Researcher: How can a binder grip helices where greasy methionine and alanine side chains lie among charged arginines? Our target is a bacterial thioredoxin family protein.

Target sequence: MQFIVYTKKGDAMTMAIVGQIRSLLSGKGLTAQVQLVDDPNLLAMNGIESTPTVVLDGMPICQGYIPSRTELERAVDRQIKALASRDHDKEESSSLYGQNRRR

Starting binder: SDDTGTATYTLRLSGTDDGVYNGATTITIGDTTYVLYVEIDLDEDNEVYFQLIDESDEEYEPVDNIDDFTLIITFDAEPDISDEELDATVTVTN

The two are predicted to dock like this:
């Protein structure tokens, strides 16, 4: 699970967003990568017209504002469920071919 | 003891559809500068949530143990749930 925060350098809104993400992840006992992107060229290449913009695993959560705690939690919970389903399916597939078979 | 340090800051809060307003600003408590995040729910008896992040922290971890400060949020005008933004004054005393 990876957050990308598109921002401008030295922005208090960015620090607040990252702080909220870290608090939520800690409360859920989760870890995730949090990547900050402040290069104007990268913002333009990704079509970012407003800052801050928060993206979770390729899905925009908010654009041009700080998400509320509820908005952030809903996005994380939705992604946790998606990842849990994917990992479960992947383990089932692996058991057919994989780590338990040497031939 | 000496008079406590009292400082005021402006804080603009942006609204959502649910009467929740949030915003962030920088404040100083003692000799340390923090980013203050505030979230207020006007529909829930003006429930206030806040979070402090040491501005020098490279990891942006929220601080969970600051002693001896008072935070007062005062609206410049009576808040209205229909407003898109609210302007507030943050008063910090330690």
């Amino acid at each position: 699970m990876q957050f990308i925060v598109y921002t401008k350098k030295g922005d208090a809104m960015t620090m607040a967003i990252v702080g909220q993400i870290r608090s939520l992840l800690s409360g859920k006992g989760l870890t995730a990568q949090v990547q900050l992107v402040d290069d104007p060229n990268l913002l333009a290449m990704n079509g970012i017209e407003s800052t801050p913009t928060v993206v979770l695993d390729g899905m925009p959560i908010c654009q041009g504002y700080i998400p509320s705690r509820t908005e952030l939690e809903r996005a994380v919970d939705r992604q946790i469920k998606a990842l849990a389903s994917r990992d479960h399916d992947k383990e089932e597939s692996s058991s057919l071919y994989g780590q338990n078979r040497r031939r | 003891s000496d008079d406590t340090g009292t400082a005021t800051y402006t804080l603009r809060l942006s609204g959502t559809d649910d009467g929740v307003y949030n915003g962030a600003t920088t404040i100083t408590i003692g000799d340390t500068t923090y980013v203050l995040y505030v979230e207020i729910d006007l529909d829930e008896d003006n429930e206030v949530y806040f979070q402090l992040i040491d501005e020098s922290d490279e990891e942006y971890e929220p601080v969970d143990n600051i002693d001896d400060f008072t935070l007062i949020i005062t609206f410049d005008a009576e808040p209205d749930i229909s407003d898109e933004e609210l302007d507030a004054t943050v008063t910090v005393t330690n």

Modeller: It has to cover the nonpolar patches while giving nearby polar groups partners. All structures and binding outcomes here are predictions from computed models, not measurements.

Researcher: The first round is Y49P/E55F. Binder Tyr49 rests against target Arg69, and binder Glu55 against target Met15. What does this do to binding?

Modeller: It sharply impairs predicted binding, leaving no reliable pose. Proline may disrupt the strand, but either substitution could be responsible.

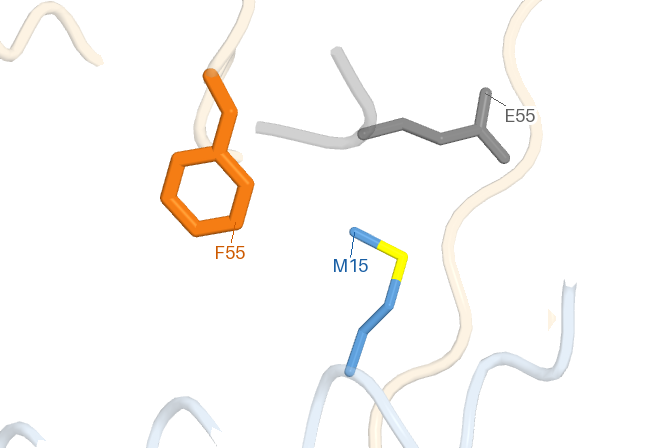
E55F overlaid on the earlier pose by target Met15, with old side chains gray, new ones orange and target residues blue throughout. Each close-up shows one of several predicted models, with close polar atoms joined by dashes; the text follows the consensus of the predictions, so the two can differ.

Researcher: Suppose A24V/Y37F were present, both in strands. Ala24 grazes the target's Ala12, Met13, Ala16 and Ile66. Tyr37 contacts its Ala16, Gln20 and Ile66, hydrogen-bonding to Gln20. Would the binder be poorer?

Modeller: No, it is predicted to be better, and becomes the current lead. Val24 settles against target Ala12 and Met13, while Phe37 keeps the ring's contacts without the hydrogen bond. Fuller nonpolar packing may help, though neither substitution is tested alone.

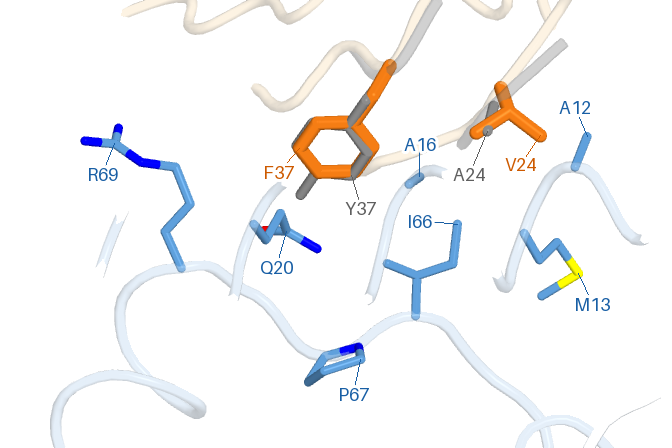
A24V/Y37F beside target Ala12, Met13, Ala16, Gln20 and Ile66.

Researcher: Loop residue Thr16 leans on target Tyr65. Is the binder improved by T16V?

Modeller: It appears so in the prediction, and this becomes the current lead. Val16 only brushes target Tyr65, Ser68 and Glu71, while binder Val24 gains contact with target Ala16 and two contacts elsewhere lapse. The contacts offer no clear explanation.

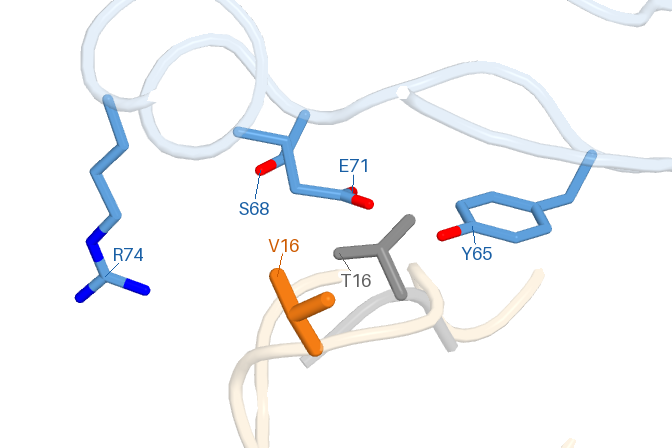
T16V near target Tyr65, Ser68 and Glu71, with the old binder overlaid on the new pose.

Researcher: Glu59, in a loop, hydrogen-bonds through its backbone to target Arg22. Does the E59Q variant bind less well than the current lead?

Modeller: Yes, much less well in the model. Gln59 has no lasting target contact. Its shape is similar, so the lost negative charge may be what matters near that arginine.

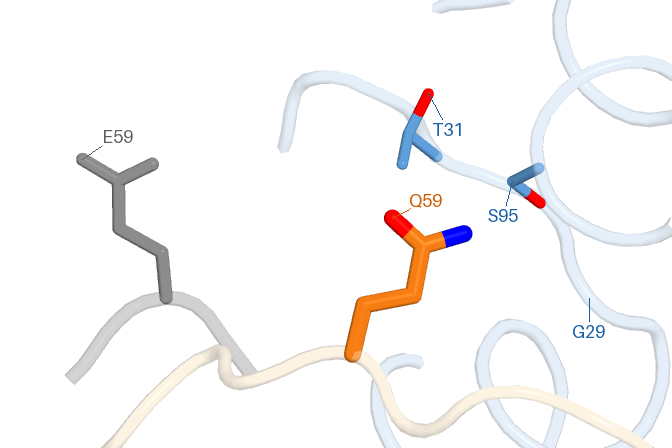
E59Q with target Gly29, Thr31 and Ser95, the old binder overlaid on the new pose.

Researcher: What does Y49F/P62E do? Tyr49 lies against target Arg69, and loop residue Pro62 against target Gly19.

Modeller: It greatly weakens predicted binding, and no dependable pose emerges. Losing either the tyrosine hydroxyl or the proline's rigidity could account for that.

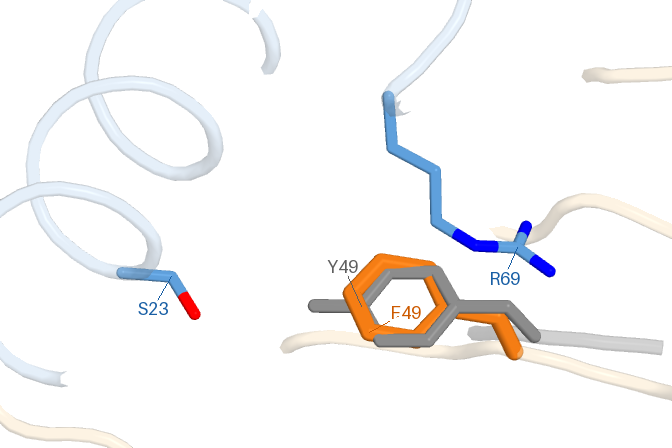
Y49F beside target Ser23 and Arg69.

Researcher: Suppose T74V were present, at a strand position with no regular target contact. Would the binder be poorer?

Modeller: Yes, far poorer by prediction, with its placement uncertain. Interface contacts cannot explain this; the threonine may support the binder's own structure.

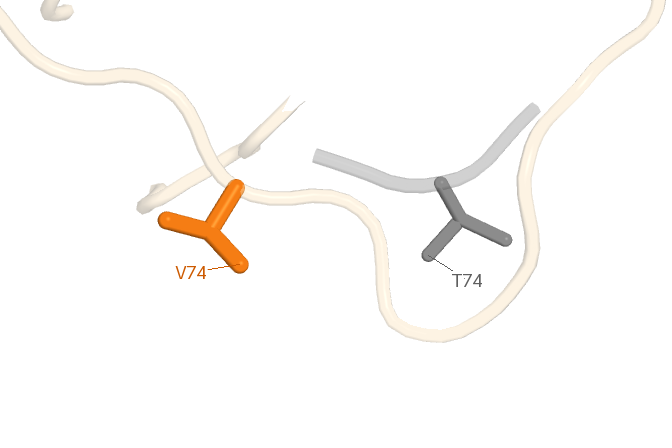
T74V overlaid on the earlier pose, with no target residue close enough to draw.

Researcher: Val16 skims target Tyr65, Ser68 and Glu71. Is the binder improved by V16M?

Modeller: It appears not; predicted binding falls steeply, and no trustworthy pose remains. Methionine may be too long for a spot that accommodates the compact threonine and valine.

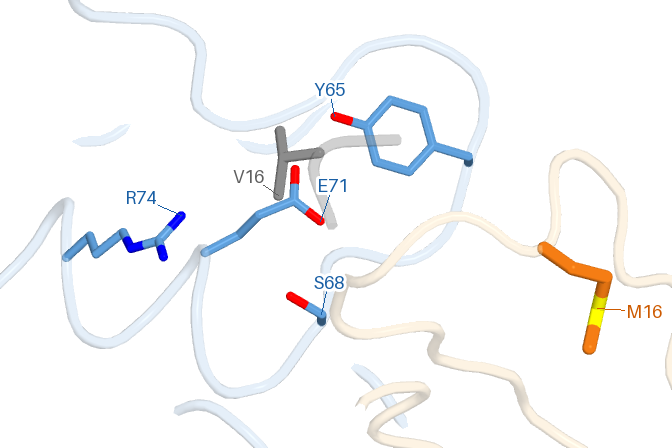
V16M overlaid on the earlier pose near target Tyr65, Ser68, Glu71 and Arg74.

Researcher: Phe37 covers target Ala16 and Gln20. Does the F37R variant bind less well?

Modeller: Yes, far less well in the model. The binder shifts, and Arg37 finds no steady partner. Binder Val24 loses target Met13 and Ala16, and binder Glu61 loses its salt bridge to target Arg22. A flexible, charged chain probably cannot replace the flat ring of tyrosine or phenylalanine.

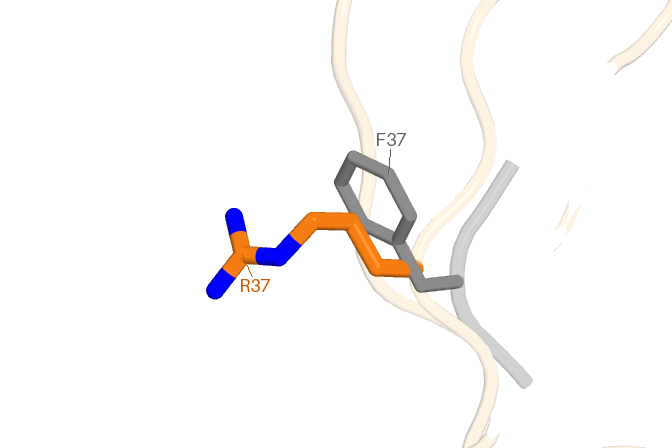
F37R with the old binder overlaid on the new pose and no target residue close enough to draw.

Researcher: What does F50W/I81P do? Neither Phe50, in a strand, nor Ile81, in a loop, consistently touches the target.

Modeller: It leaves predicted binding about unchanged, so the current lead stays. Both new residues also remain off the interface, which may explain the tolerance.

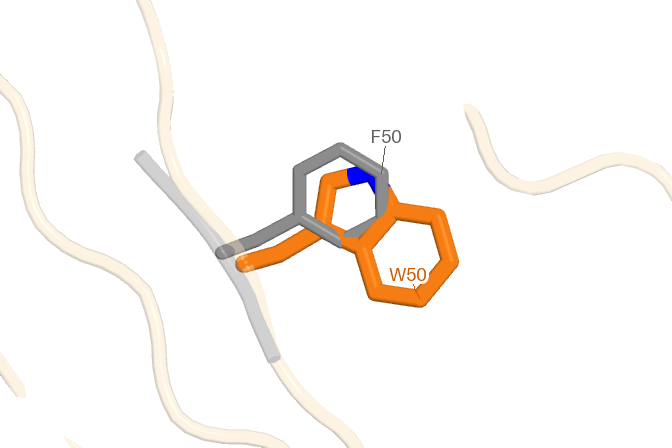
F50W, with no target residue close enough to draw.

Researcher: Suppose V16T/E39N were present. Val16 lightly touches target Tyr65, Ser68 and Glu71. Strand residue Glu39 contacts target Ser68 and Arg69, making a salt bridge and a hydrogen bond to the arginine's backbone. Would the binder be poorer?

Modeller: Yes, it is expected to be much poorer. Thr16 grazes target Ile66, Ser68 and Glu71, while the shorter, neutral Asn39 loses both polar links. That loss is a plausible cause, but undoing T16V may contribute.

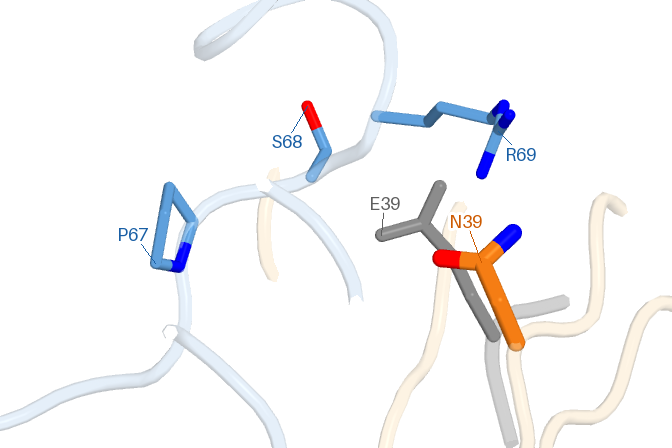
E39N beside target Pro67, Ser68 and Arg69.

Researcher: Loop residue Glu55 now just brushes target Met15, and Pro62 sits on target Gly19. Is the binder improved by E55M/P62A?

Modeller: It appears not; computed binding worsens greatly, with no settled pose. Alanine may loosen the loop, but its effect cannot be separated from the methionine's.

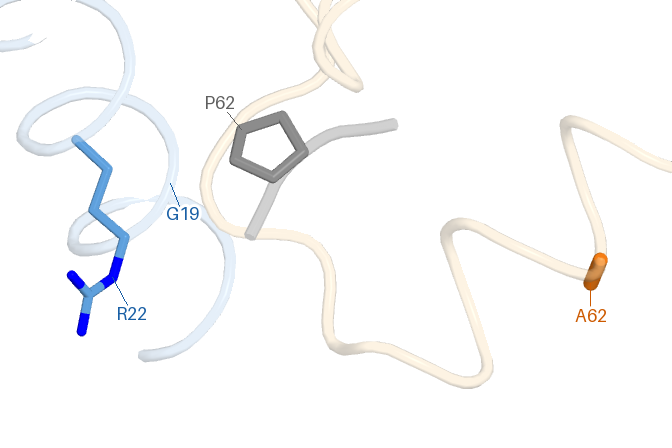
P62A overlaid on the earlier pose near target Gly19 and Arg22.

Researcher: Does the E55Y/Y60T variant bind less well? Glu55 skims target Met15, and loop residue Tyr60 covers target Met15 and Val18.

Modeller: Yes, far less well by prediction, and the model cannot place it reliably. Threonine would cover less of that greasy patch, though Tyr55 could also be at fault.

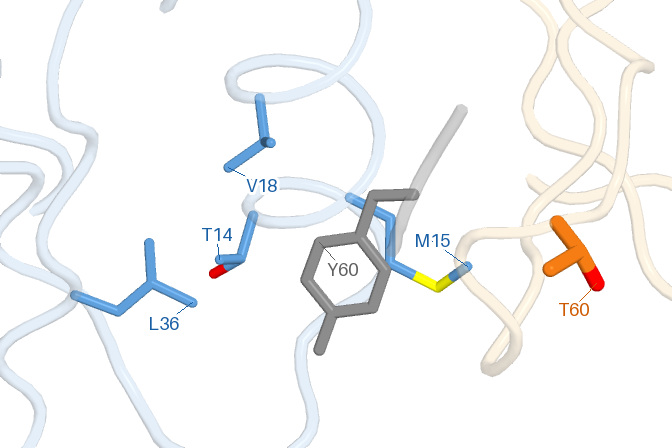
Y60T overlaid on the earlier pose near target Thr14, Met15, Val18 and Leu36.

Researcher: What does E59I do, given Glu59's backbone hydrogen bond to target Arg22?

Modeller: It severely impairs predicted binding. The bond disappears, Ile59 merely grazes target Val18, and binder Val24 loses target Met13. Polar and nonpolar neutral replacements both fare badly, suggesting that the charge helps position this loop.

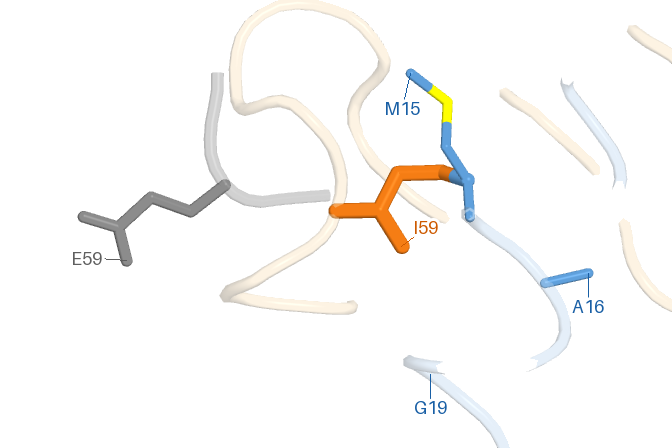
E59I near target Met15, Ala16 and Gly19, with the old binder overlaid on the new pose.

Researcher: Val24 nestles among target Ala12, Met13, Ala16 and Ile66. Suppose V24L were present. Would the binder be poorer?

Modeller: Yes, much poorer in the model. Leu24 keeps those contacts except Ala16, and binder Glu39 stops packing against target Arg69. Leucine may overfill the space and nudge the sheet away.

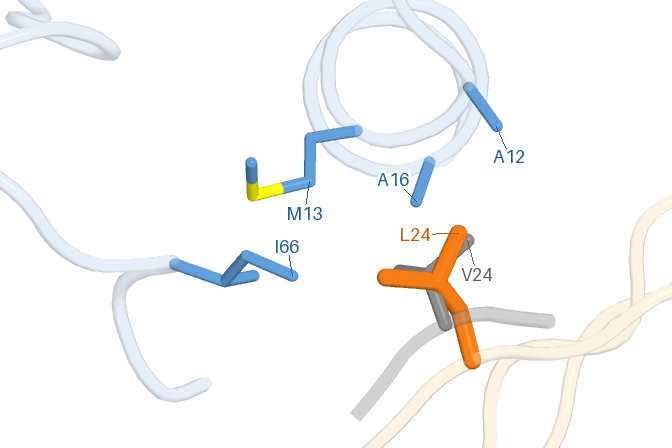
V24L among target Ala12, Met13, Ala16 and Ile66.

Researcher: Strand residue Gln51 lies against target Gln20, hydrogen-bonding to its backbone and to target Ser23. Tyr60 covers target Met15 and Val18. Is the binder improved by Q51F/Y60G?

Modeller: It appears not; predicted binding worsens. Phe51 contacts target Ala16 and Gln20 without those hydrogen bonds, and Gly60 only brushes target Gly19 and Arg22. Either the missing bonds or the uncovered patch could explain it.

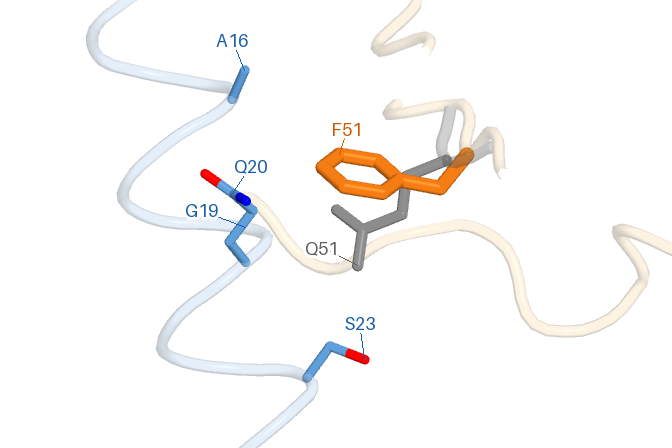
Q51F beside target Ala16, Gly19, Gln20 and Ser23.

Researcher: Does the Y49R/I53V variant bind less well? Tyr49 rests on target Arg69, and Ile53, in the same strand, on target Met15.

Modeller: Yes, it is predicted to bind far less well, with no credible pose. Arg49 might repel the target's arginine, and Val53 has less reach toward the methionine; their effects cannot be separated.

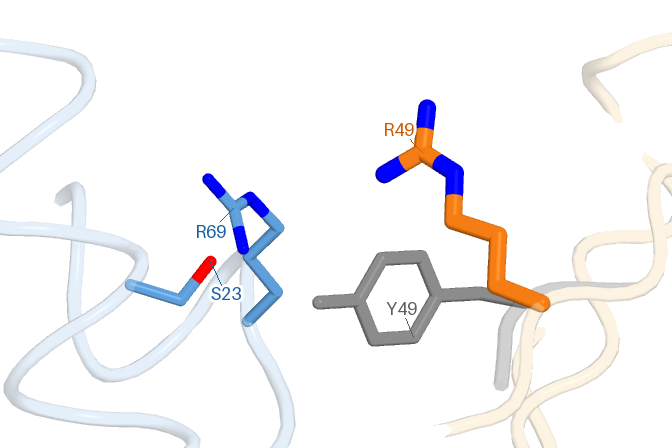
Y49R beside target Ser23 and Arg69.

Researcher: Which design is best overall?

Modeller: The current lead, carrying T16V/A24V/Y37F, is predicted to bind far better than the start, with a confidently modelled interface.

Final binder: SDDTGTATYTLRLSGVDDGVYNGVTTITIGDTTYVLFVEIDLDEDNEVYFQLIDESDEEYEPVDNIDDFTLIITFDAEPDISDEELDATVTVTN

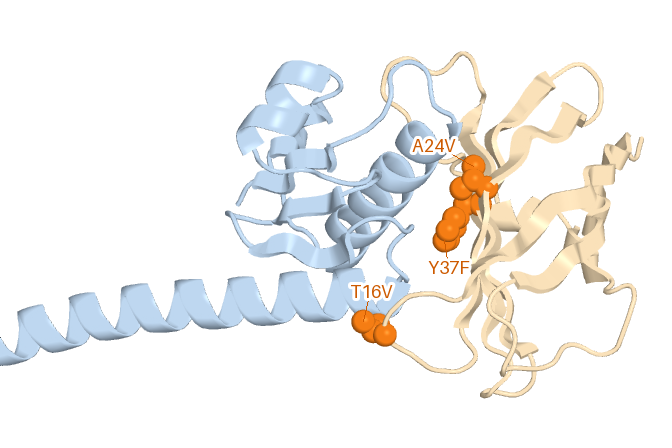
The final complex, with the target pale blue, the binder pale orange and side chains that differ from the start as orange spheres.

Researcher: What does this target want from a binder?

Modeller: The predictions favor closely fitted nonpolar side chains in the middle: binder Val24 against target Ala12, Met13, Ala16 and Ile66, and an aromatic ring at binder position 37 over target Ala16 and Gln20. Binder Val35, Ile53 and Tyr60 cover target Met15.

Around that core, they favor acids facing the arginines, with binder Glu39 at target Arg69 and binder Glu59 and Glu61 near target Arg22. Binder Gln51 supplies hydrogen bonds, while Tyr49 and Pro62 add packing. Support for binder positions 39, 49, 51, 53, 60 and 62 comes from paired substitutions, so their individual importance is less certain.

In the binder, the predictions argue against side chains longer than valine at 16 or 24, arginine at 37, neutral replacements for Glu59, and assuming that a residue off the interface, such as Thr74, is free to change.